A phenylalanine near the end of the target chain was the landmark of this site, with side chains from a nanobody's loops and framework gathered around its ring. The target was a DUF6265 domain-containing protein from Sphingomonadales.

Target sequence, possibly one domain of the protein: MTHPAPAQTVEGLGWLAGDWAELRGELLTEESWMPPRGGMLIGMNRAGTAERVAMFEFMRIAAGEGGRLALHVQPRGAPASAFPATAFTQNSITFENAAHDYPQRIRYWREGEVLMAEISLADGSKPFRWRFERKR

Starting nanobody (VHH): QVQLVESGGGLVQPGGSLRLSCAASGFTLSDAIMYWVRQAPGKGPEWLSHMSFSGTVKKYTDSVKGRFTISRDNAKNTLYLQMNSLKPDDTAVYYCVAYDINEGRAIYWGQGTQVTVSS

Predicted starting complex, target first:
Amino acid sequence: MTHPAPAQTVEGLGWLAGDWAELRGELLTEESWMPPRGGMLIGMNRAGTAERVAMFEFMRIAAGEGGRLALHVQPRGAPASAFPATAFTQNSITFENAAHDYPQRIRYWREGEVLMAEISLADGSKPFRWRFERKR
Amino acid sequence: QVQLVESGGGLVQPGGSLRLSCAASGFTLSDAIMYWVRQAPGKGPEWLSHMSFSGTVKKYTDSVKGRFTISRDNAKNTLYLQMNSLKPDDTAVYYCVAYDINEGRAIYWGQGTQVTVSS
């Protein structure tokens, strides 16, 4: 007989915390996550060029009703879209919302010192990835 | 509303050339980072090339550098991929992909066009 896995908590997501950036040609994408505290990770994203911010988002990861973690994303501060967690490991987490048009799946994971982020359809098709390096 | 339509694929002999087109509607190409991506049967997507929204930065993966050229025509709102010296390993469905950063992390994929390189 196996025991149920421990409930996923934000304290297991410390590997996400930090100040991260990806430079893709002239596009700079910055993502920051505060360390987990009080049952929540709080984050933000800013994307643009040296001369213009084109987009920003606010984000949080917290347990919703029923105790399951969810990612909440607020592009330009708009009302949040929620993506419940569906899988995790010690250094990865997957969030899904099949009712969303795109993305339906949002993944974060670490590859050494790199933070990877990927969005896709629920089946993993039409992927798009960011490869974030830690800012100094 | 946003639509990307690829065309220009087909059957070609090794060493041949094709020019792919990606006609965009519902947004302006120069407001997005534009990509060419291919996917061969049983493989994951391979990101071949991209063009910055200013058009001044063009990048290529090593497998196509020197053989493929990305370009666009803003008046026609169309992205191009000129493919020269084609090899059997270039056989795949080719997609254009748009990253419109003004609309959140809005990623648009075309339906793809088949390229087959075979003698």
């Amino acid at each position: 007989m196996t025991h149920p896995a421990p409930a996923q908590t934000v304290e297991g997501l410390g590997w996400l915390a930090g100040d991260w950036a990806e430079l893709r040609g002239e596009l700079l994408t910055e993502e920051s996550w505060m360390p987990p505290r009080g049952g929540m990770l709080i984050g933000m994203n800013r994307a643009g060029t040296a001369e213009r911010v084109a987009m920003f988002e606010f984000m949080r990861i917290a347990a919703g009703e029923g105790g399951r973690l969810a990612l909440h994303v607020q592009p330009r501060g708009a009302p949040a879209s929620a993506f419940p967690a569906t899988a995790f490991t010690q250094n990865s987490i997957t969030f899904e919302n099949a009712a969303h048009d795109y993305p339906q799946r949002i993944r974060y994971w670490r590859e050494g010192e790199v933070l990877m982020a990927e969005i896709s359809l629920a089946d993993g098709s039409k992927p798009f990835r960011w490869r974030f390096e830690r800012k100094r | 509303q946003v639509q990307l339509v690829e065309s220009g694929g087909g059957l070609v002999q090794p060493g041949g050339s094709l020019r792919l087109s990606c006609a965009a509607s519902g947004f302006t190409l120069s407001d997005a980072i534009m990509y060419w991506v291919r996917q061969a049967p049983g493989k994951g997507p391979e990101w071949l090339s991209h063009m910055s929204f200013s058009g001044t930065v063009k990048k290529y993966t090593d497998s196509v550098k020197g053989r493929f050229t990305i370009s666009r025509d803003n008046a026609k709102n169309t992205l191009y991929l000129q493919m020269n010296s084609l090899k059997p390993d270039d056989t795949a469905v080719y997609y254009c992909v748009a990253y419109d950063i003004n609309e959140g992390r809005a990623i648009y994929w075309g339906q793809g066009t088949q390229v087959t390189v075979s003698s």

All structures and binding effects here are computed predictions, not measurements, and may be mistaken. Numbering runs sequentially along each chain, without an antibody scheme.

That phenylalanine, Phe128, met the binder's Tyr35, Trp47, Tyr99 and Ile107. The target also offered nonpolar surface at Leu27 and Trp130, and charges at Arg24, Glu26, Glu31 and Glu57. In each round, a script made swaps in the current lead, the best design so far.

## Round 1: Y35R

Y35R made predicted binding much weaker. In CDR1, Tyr35 had hydrogen-bonded to the target's Arg24 and rested against Phe128. The variant could not be placed reliably, but a positive charge beside Arg24 would plausibly be repelled.

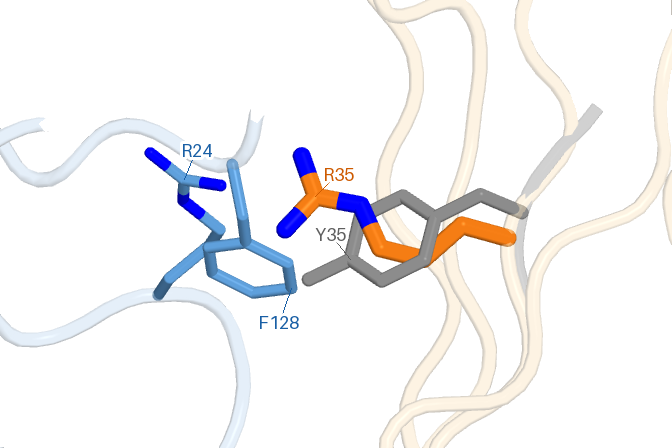
Y35R near target Arg24 and Phe128, with the old side chain gray, the new one orange and target residues blue. In every panel, a dashed line is a polar contact in that particular model; the discussion ignores those that don't recur across predictions.

## Round 2: Y99E + I107V

Y99E + I107V was predicted to be tolerated, without gain, and was not kept. In CDR3, Glu99 gave up the tyrosine's contact with target Trp130 but formed a salt bridge to Arg24, perhaps an even trade. Val107 retained the isoleucine's target partners, Tyr102, Ile119 and Phe128.

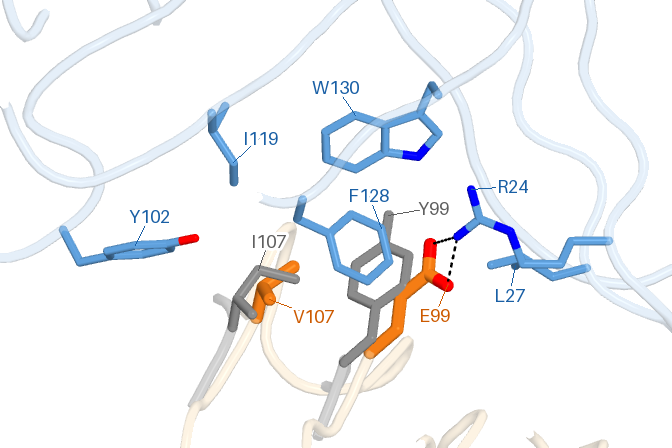
Y99E + I107V with target Arg24, Leu27, Tyr102, Ile119, Phe128 and Trp130.

## Round 3: I101V

With I101V, predicted affinity was higher, and the variant became the current lead. Ile101 in CDR3 had touched the target's Leu27 and Ala54, whereas valine, one carbon smaller, reached only Leu27. The contacts did not explain the gain.

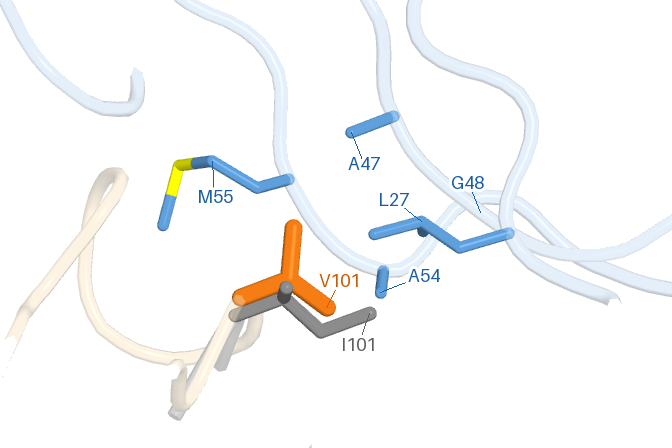
I101V among target Leu27, Ala47, Ala54 and Met55.

## Round 4: R105F + I107V

R105F + I107V left predicted binding essentially unchanged, so the current lead stood. Arg105 in CDR3 had formed salt bridges with target Glu31 and Glu57 and leaned on Trp130. Phenylalanine simply lay against Glu57, while Val107 preserved the isoleucine's contacts. The salt bridges seemed dispensable, possibly because pairing charges barely repays the cost of stripping away their water.

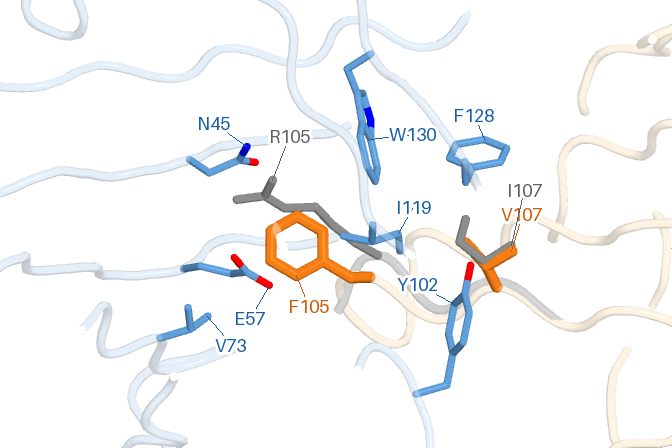
R105F + I107V with target Glu57, Tyr102, Ile119, Phe128 and Trp130.

## Round 5: G104R + R105F

The predicted effect of G104R + R105F was positive, and both swaps were carried forward. The binder's Gly104 had only grazed target Met55 and Glu57. Arginine lay along both, reached Pro75 and took over the salt bridge to Glu57. Phe105 now settled on the target's nonpolar Pro103 and Ile119, and binder Ile107 lost touch with Ile119. This division of charged and nonpolar roles may have suited the surface, though neither swap was tested alone.

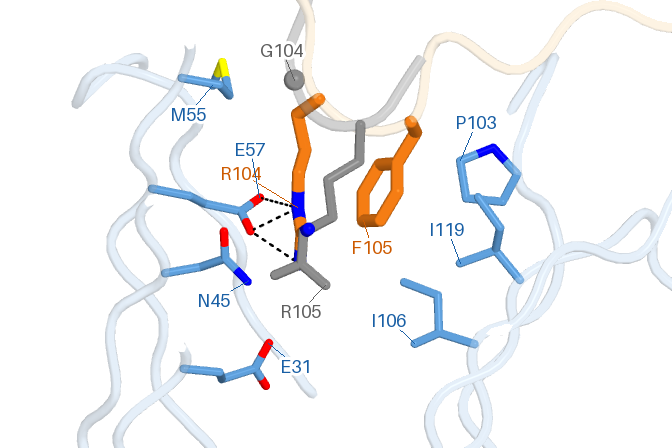
G104R + R105F with target Glu31, Met55, Glu57, Pro103 and Ile119.

## Round 6: R104W + A106G

R104W + A106G was predicted to be advantageous and joined the current lead. Trp104 replaced the salt bridge to target Glu57 with a hydrogen bond, kept Pro75, and exchanged Met55 for Val73 and His100. An indole can cover nonpolar surface while donating such a bond. Binder position 106 made no lasting contact before or after, but glycine could have changed how CDR3 bent, so the credit remained with the pair.

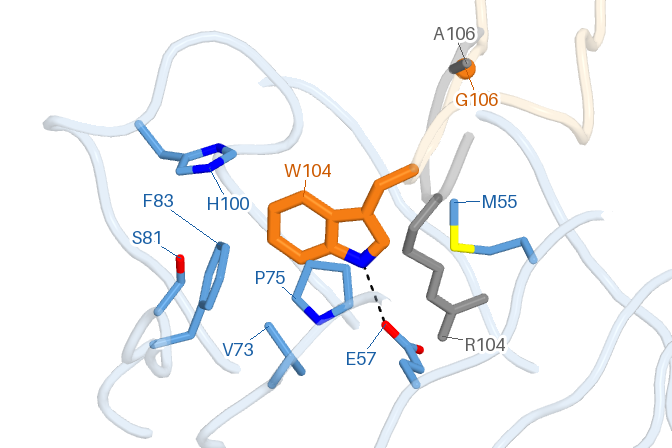
R104W + A106G with target Met55, Glu57, Val73, Pro75 and His100.

## Round 7: N102S

Predicted affinity was far lower with N102S, which was dropped. Asn102 in CDR3 had made a backbone hydrogen bond with target Arg76, and the serine variant yielded no dependable binding geometry. A backbone bond alone did not explain this sensitivity, although the asparagine side chain may have helped shape the loop.

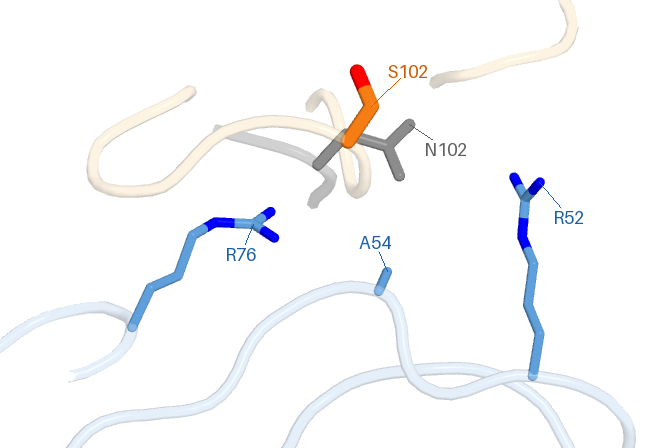
N102S near target Arg52, Ala54 and Arg76.

## Round 8: S52G + N102S

S52G + N102S had a strongly negative predicted effect and was set aside. Ser52 in CDR2 had hydrogen-bonded to target Glu26, which glycine scarcely reached, and Ser102 only brushed target Arg76. The binder's Trp104 also lost its hold on target Glu57 and His100, suggesting a disturbance along CDR3. Given round 7, N102S could have been enough to cause the decline.

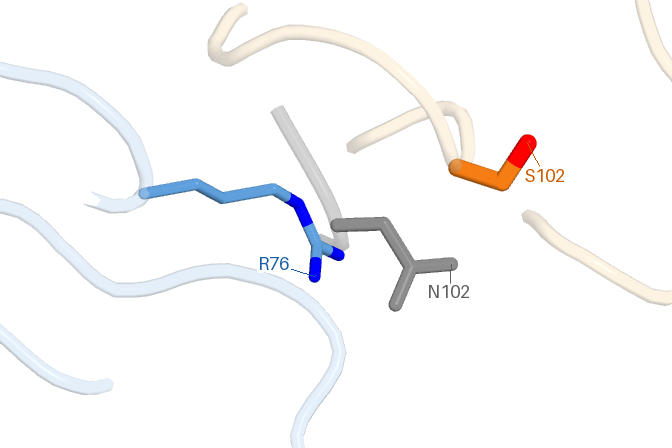
N102S beside target Arg76, with the old binder superimposed on the new pose.

## Round 9: S52H + I107Y

S52H + I107Y was predicted to be severely damaging, leaving the current lead in place. Ser52 had bonded to target Glu26, and Ile107 had nestled against target Tyr102 and Phe128. No trustworthy arrangement emerged for the variant. Both replacements were bulkier, so crowding at either position was a possible cause.

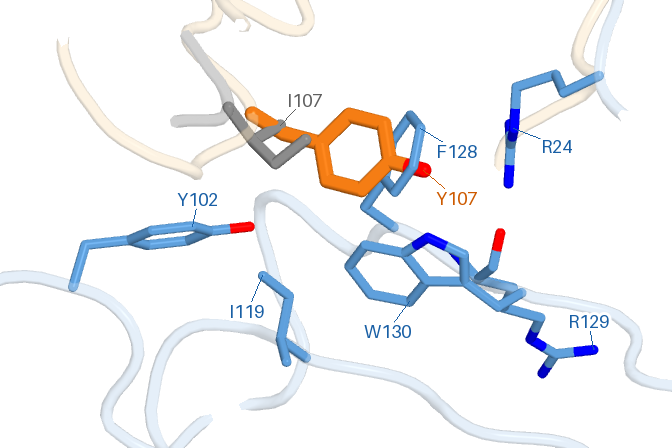
I107Y near target Tyr102, Ile119 and Phe128, with the variant superimposed on the earlier design's pose.

## Round 10: W104R

W104R was neutral for predicted binding, and tryptophan stayed. Arginine gave up the target's Val73 and His100, but formed salt bridges with Glu31 and Glu57 and lay against Met55 and Pro75. Two different side chains thus served comparably, perhaps because each combined a large surface with a donor for Glu57. Since this variant retained Gly106, it also cautioned against crediting round 6 to tryptophan alone.

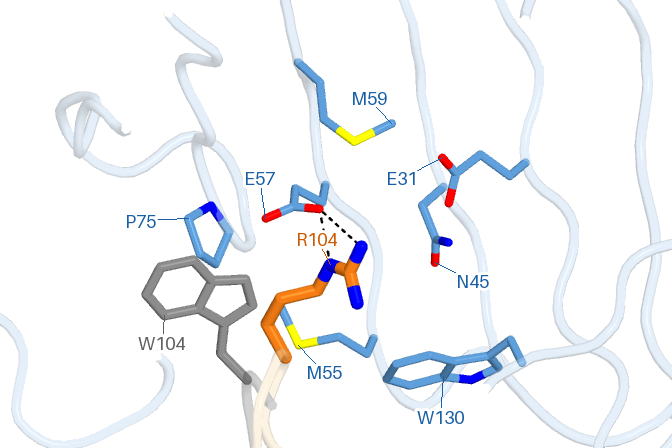
W104R with target Glu31, Met55, Glu57 and Pro75.

## Round 11: I33W + Y99L

Predicted binding became far weaker with I33W + Y99L, and neither swap was kept. Ile33 in CDR1 had touched target Arg24 and Leu27, while Tyr99 had spanned the target's Leu27, Phe128 and Trp130. The variant's placement was too uncertain to read contacts from. Excess bulk at 33, the missing ring at 99, or both might have spoiled the fit.

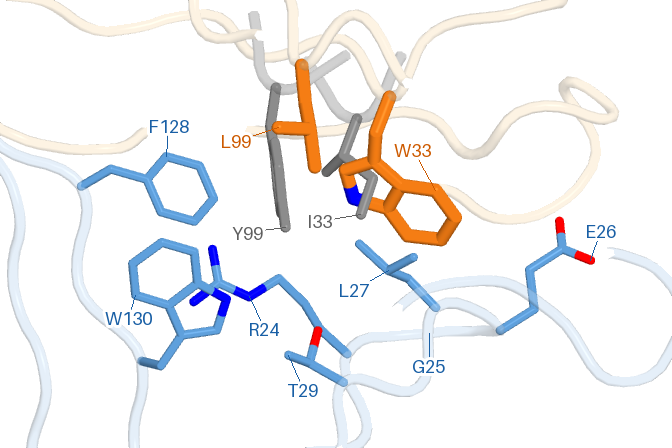
I33W + Y99L with target Arg24, Leu27, Phe128 and Trp130.

## Round 12: S52G + W104R

S52G + W104R was predicted to be tolerated but did not displace the current lead. Arg104 made the same contacts as in round 10, and Gly52 again forfeited the hydrogen bond to target Glu26. That bond appeared expendable here, strengthening the suspicion that N102S drove the loss in round 8.

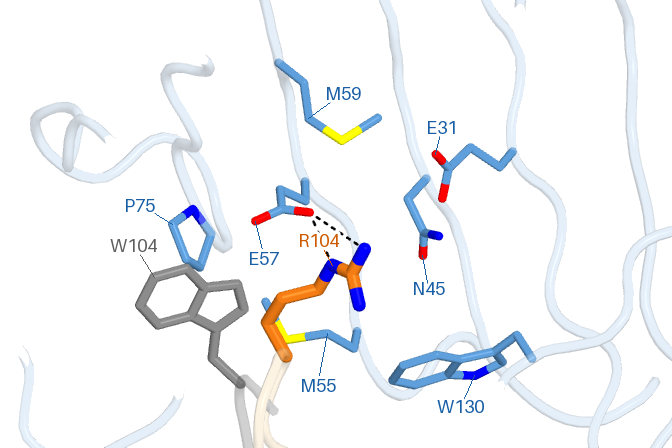
W104R among target Glu31, Met55, Glu57 and Pro75.

## Round 13: Y35M + Y99F

Y35M + Y99F gave much lower predicted affinity and was discarded. Met35 still touched target Phe128, and Phe99 kept the tyrosine's nonpolar partners, but the hydrogen bond from position 35 to target Arg24 disappeared. That loss offered the most visible explanation, although removing the ring at 35 or the hydroxyl at 99 could also have mattered.

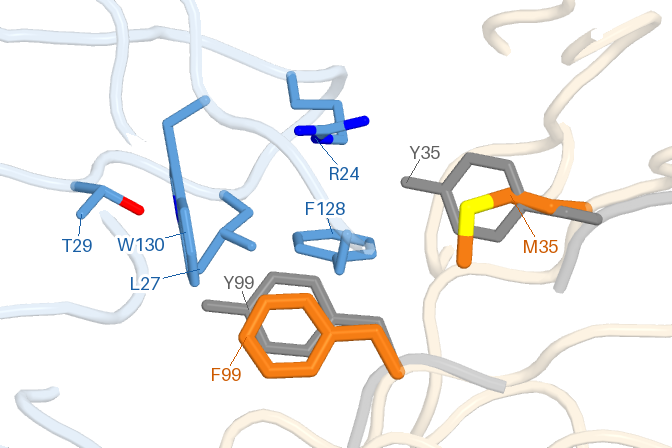
Y35M + Y99F with target Arg24, Leu27, Phe128 and Trp130.

## Round 14: Y35R + S54T

For Y35R + S54T, the predicted effect was sharply negative, and the current lead remained. Tyr35 had bonded to target Arg24, and Ser54 in CDR2 had held target Glu26 through backbone and side-chain hydrogen bonds. The variant found no convincing orientation. Because Y35R alone had behaved similarly, little could be learned about threonine at 54.

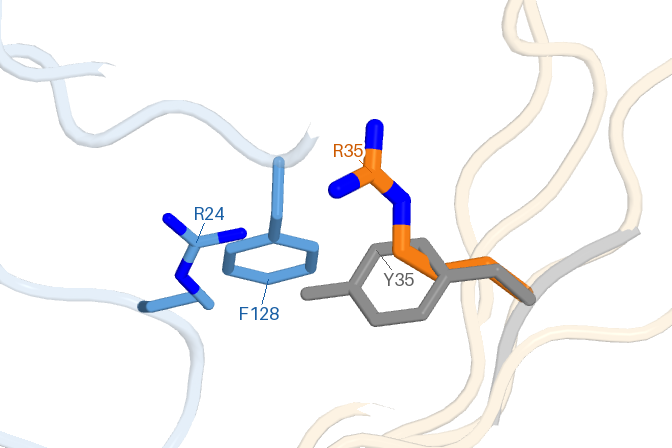
Y35R near target Arg24 and Phe128, with the variant overlaid on the earlier design's pose.

## Round 15: N102L + I107L

N102L + I107L was predicted to be highly damaging and went no further. Leu102 preserved the backbone bond with target Arg76 and added contact with Ala54, while Leu107 still met target Tyr102 and Phe128. These contacts left the loss unexplained. Altered loop preferences or side-chain shape might have been responsible.

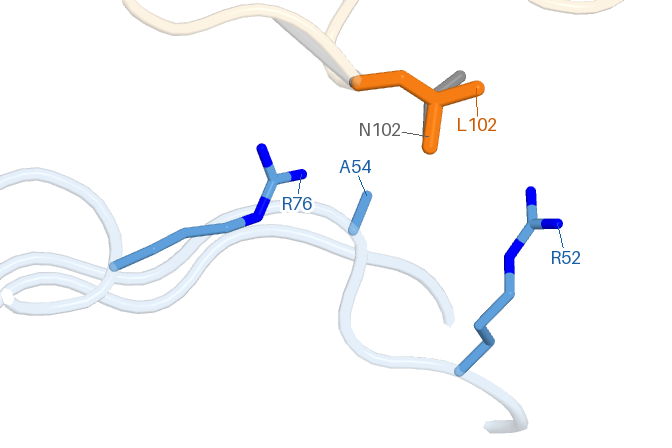
N102L near target Arg52, Ala54 and Arg76.

## Round 16: S52G + F53Y

With S52G + F53Y, predicted binding was much weaker, and the pair was rejected. Phe53 in CDR2 had rested on target Leu27 and Thr49. Tyrosine kept Thr49 and a backbone bond to Glu26, but leaned on Glu26 in place of Leu27. Binder positions 52 and 54 both lost their hydrogen bonds to that glutamate. As S52G had been tolerated in round 12, the added hydroxyl, alone or together with glycine, may have shifted the loop.

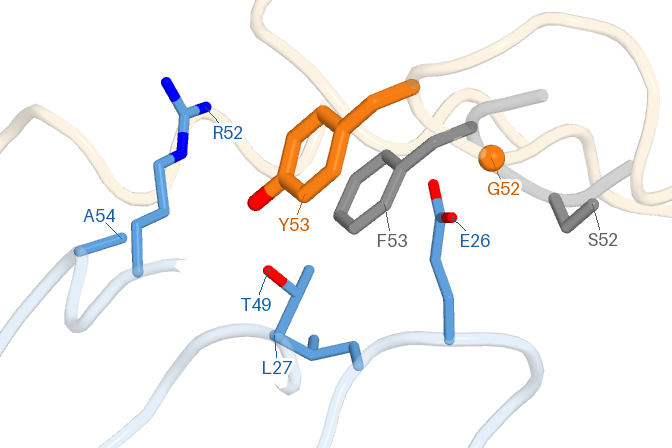
S52G + F53Y with target Glu26, Leu27 and Thr49.

## Round 17: I33T + Y99R

I33T + Y99R lowered predicted affinity greatly and was not adopted. The smaller Thr33 lost the isoleucine's contact with target Arg24 and hardly reached Leu27. Arg99 kept target Phe128 but abandoned Leu27 and Trp130. Both swaps put more polar groups over a nonpolar patch, and the arginine may also have been repelled by the target's Arg24.

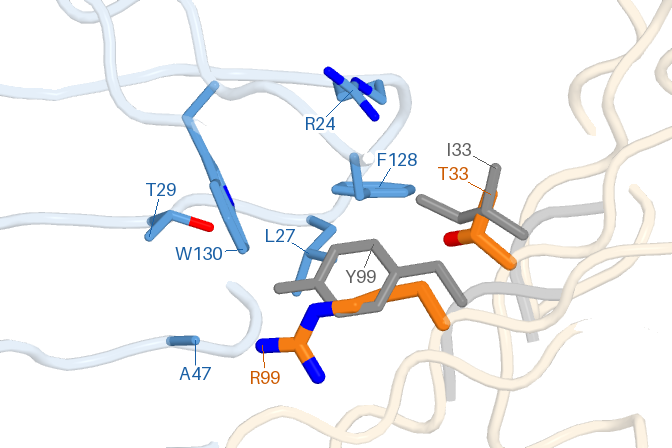
I33T + Y99R with target Arg24, Leu27, Phe128 and Trp130.

## The resulting design

The best design overall came from round 6 and carried I101V + G104W + R105F + A106G relative to the start. Its predicted binding was much stronger than that of the starting nanobody, and its interface was modelled with confidence.

Final sequence: QVQLVESGGGLVQPGGSLRLSCAASGFTLSDAIMYWVRQAPGKGPEWLSHMSFSGTVKKYTDSVKGRFTISRDNAKNTLYLQMNSLKPDDTAVYYCVAYDVNEWFGIYWGQGTQVTVSS

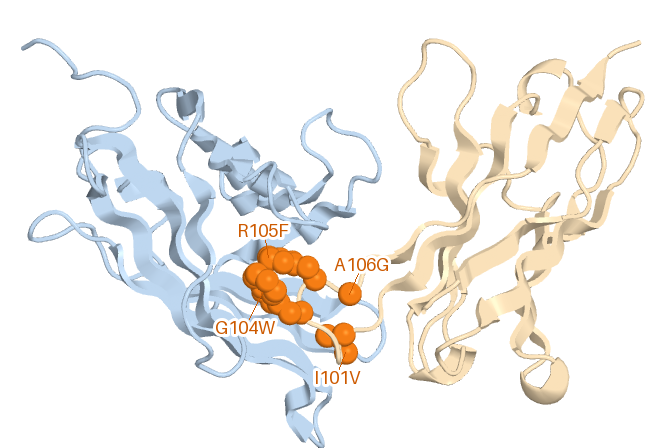
The whole final complex, with the target pale blue, the binder pale orange and side chains that differ from the start as orange spheres.

## What the target wants

The predictions favored a largely aromatic core over the target's Leu27, Phe128 and Trp130. On the binder, this meant Tyr35, with its hydrogen bond to target Arg24, together with Ile33, Trp47, Tyr99 and Ile107, while framework Trp109 covered target Lys126 and Pro127. Glutamate at 99 with valine at 107 was a tolerated alternative. In CDR2, the favored arrangement placed Phe53 on target Leu27 and Thr49 and bonded the small, polar Ser54 to target Glu26.

The predicted gains all came in CDR3. They favored a compact valine at 101, tryptophan or arginine at 104 to engage target Glu57, and glycine at 106, with asparagine retained at 102. Alongside these, Phe105 supplied a nonpolar ring for the target's Pro103, Ile106, Ile119 and Trp130.

The clearest binder swaps to avoid were Y35R and N102S, each predicted to be very damaging alone. With less certainty, because the swaps came in pairs, the predictions also argued against larger rings at 33, 52 or 107, tyrosine at 53, leucine at 99, 102 or 107, threonine at 33 with arginine at 99, and giving up the tyrosines at 35 and 99 together.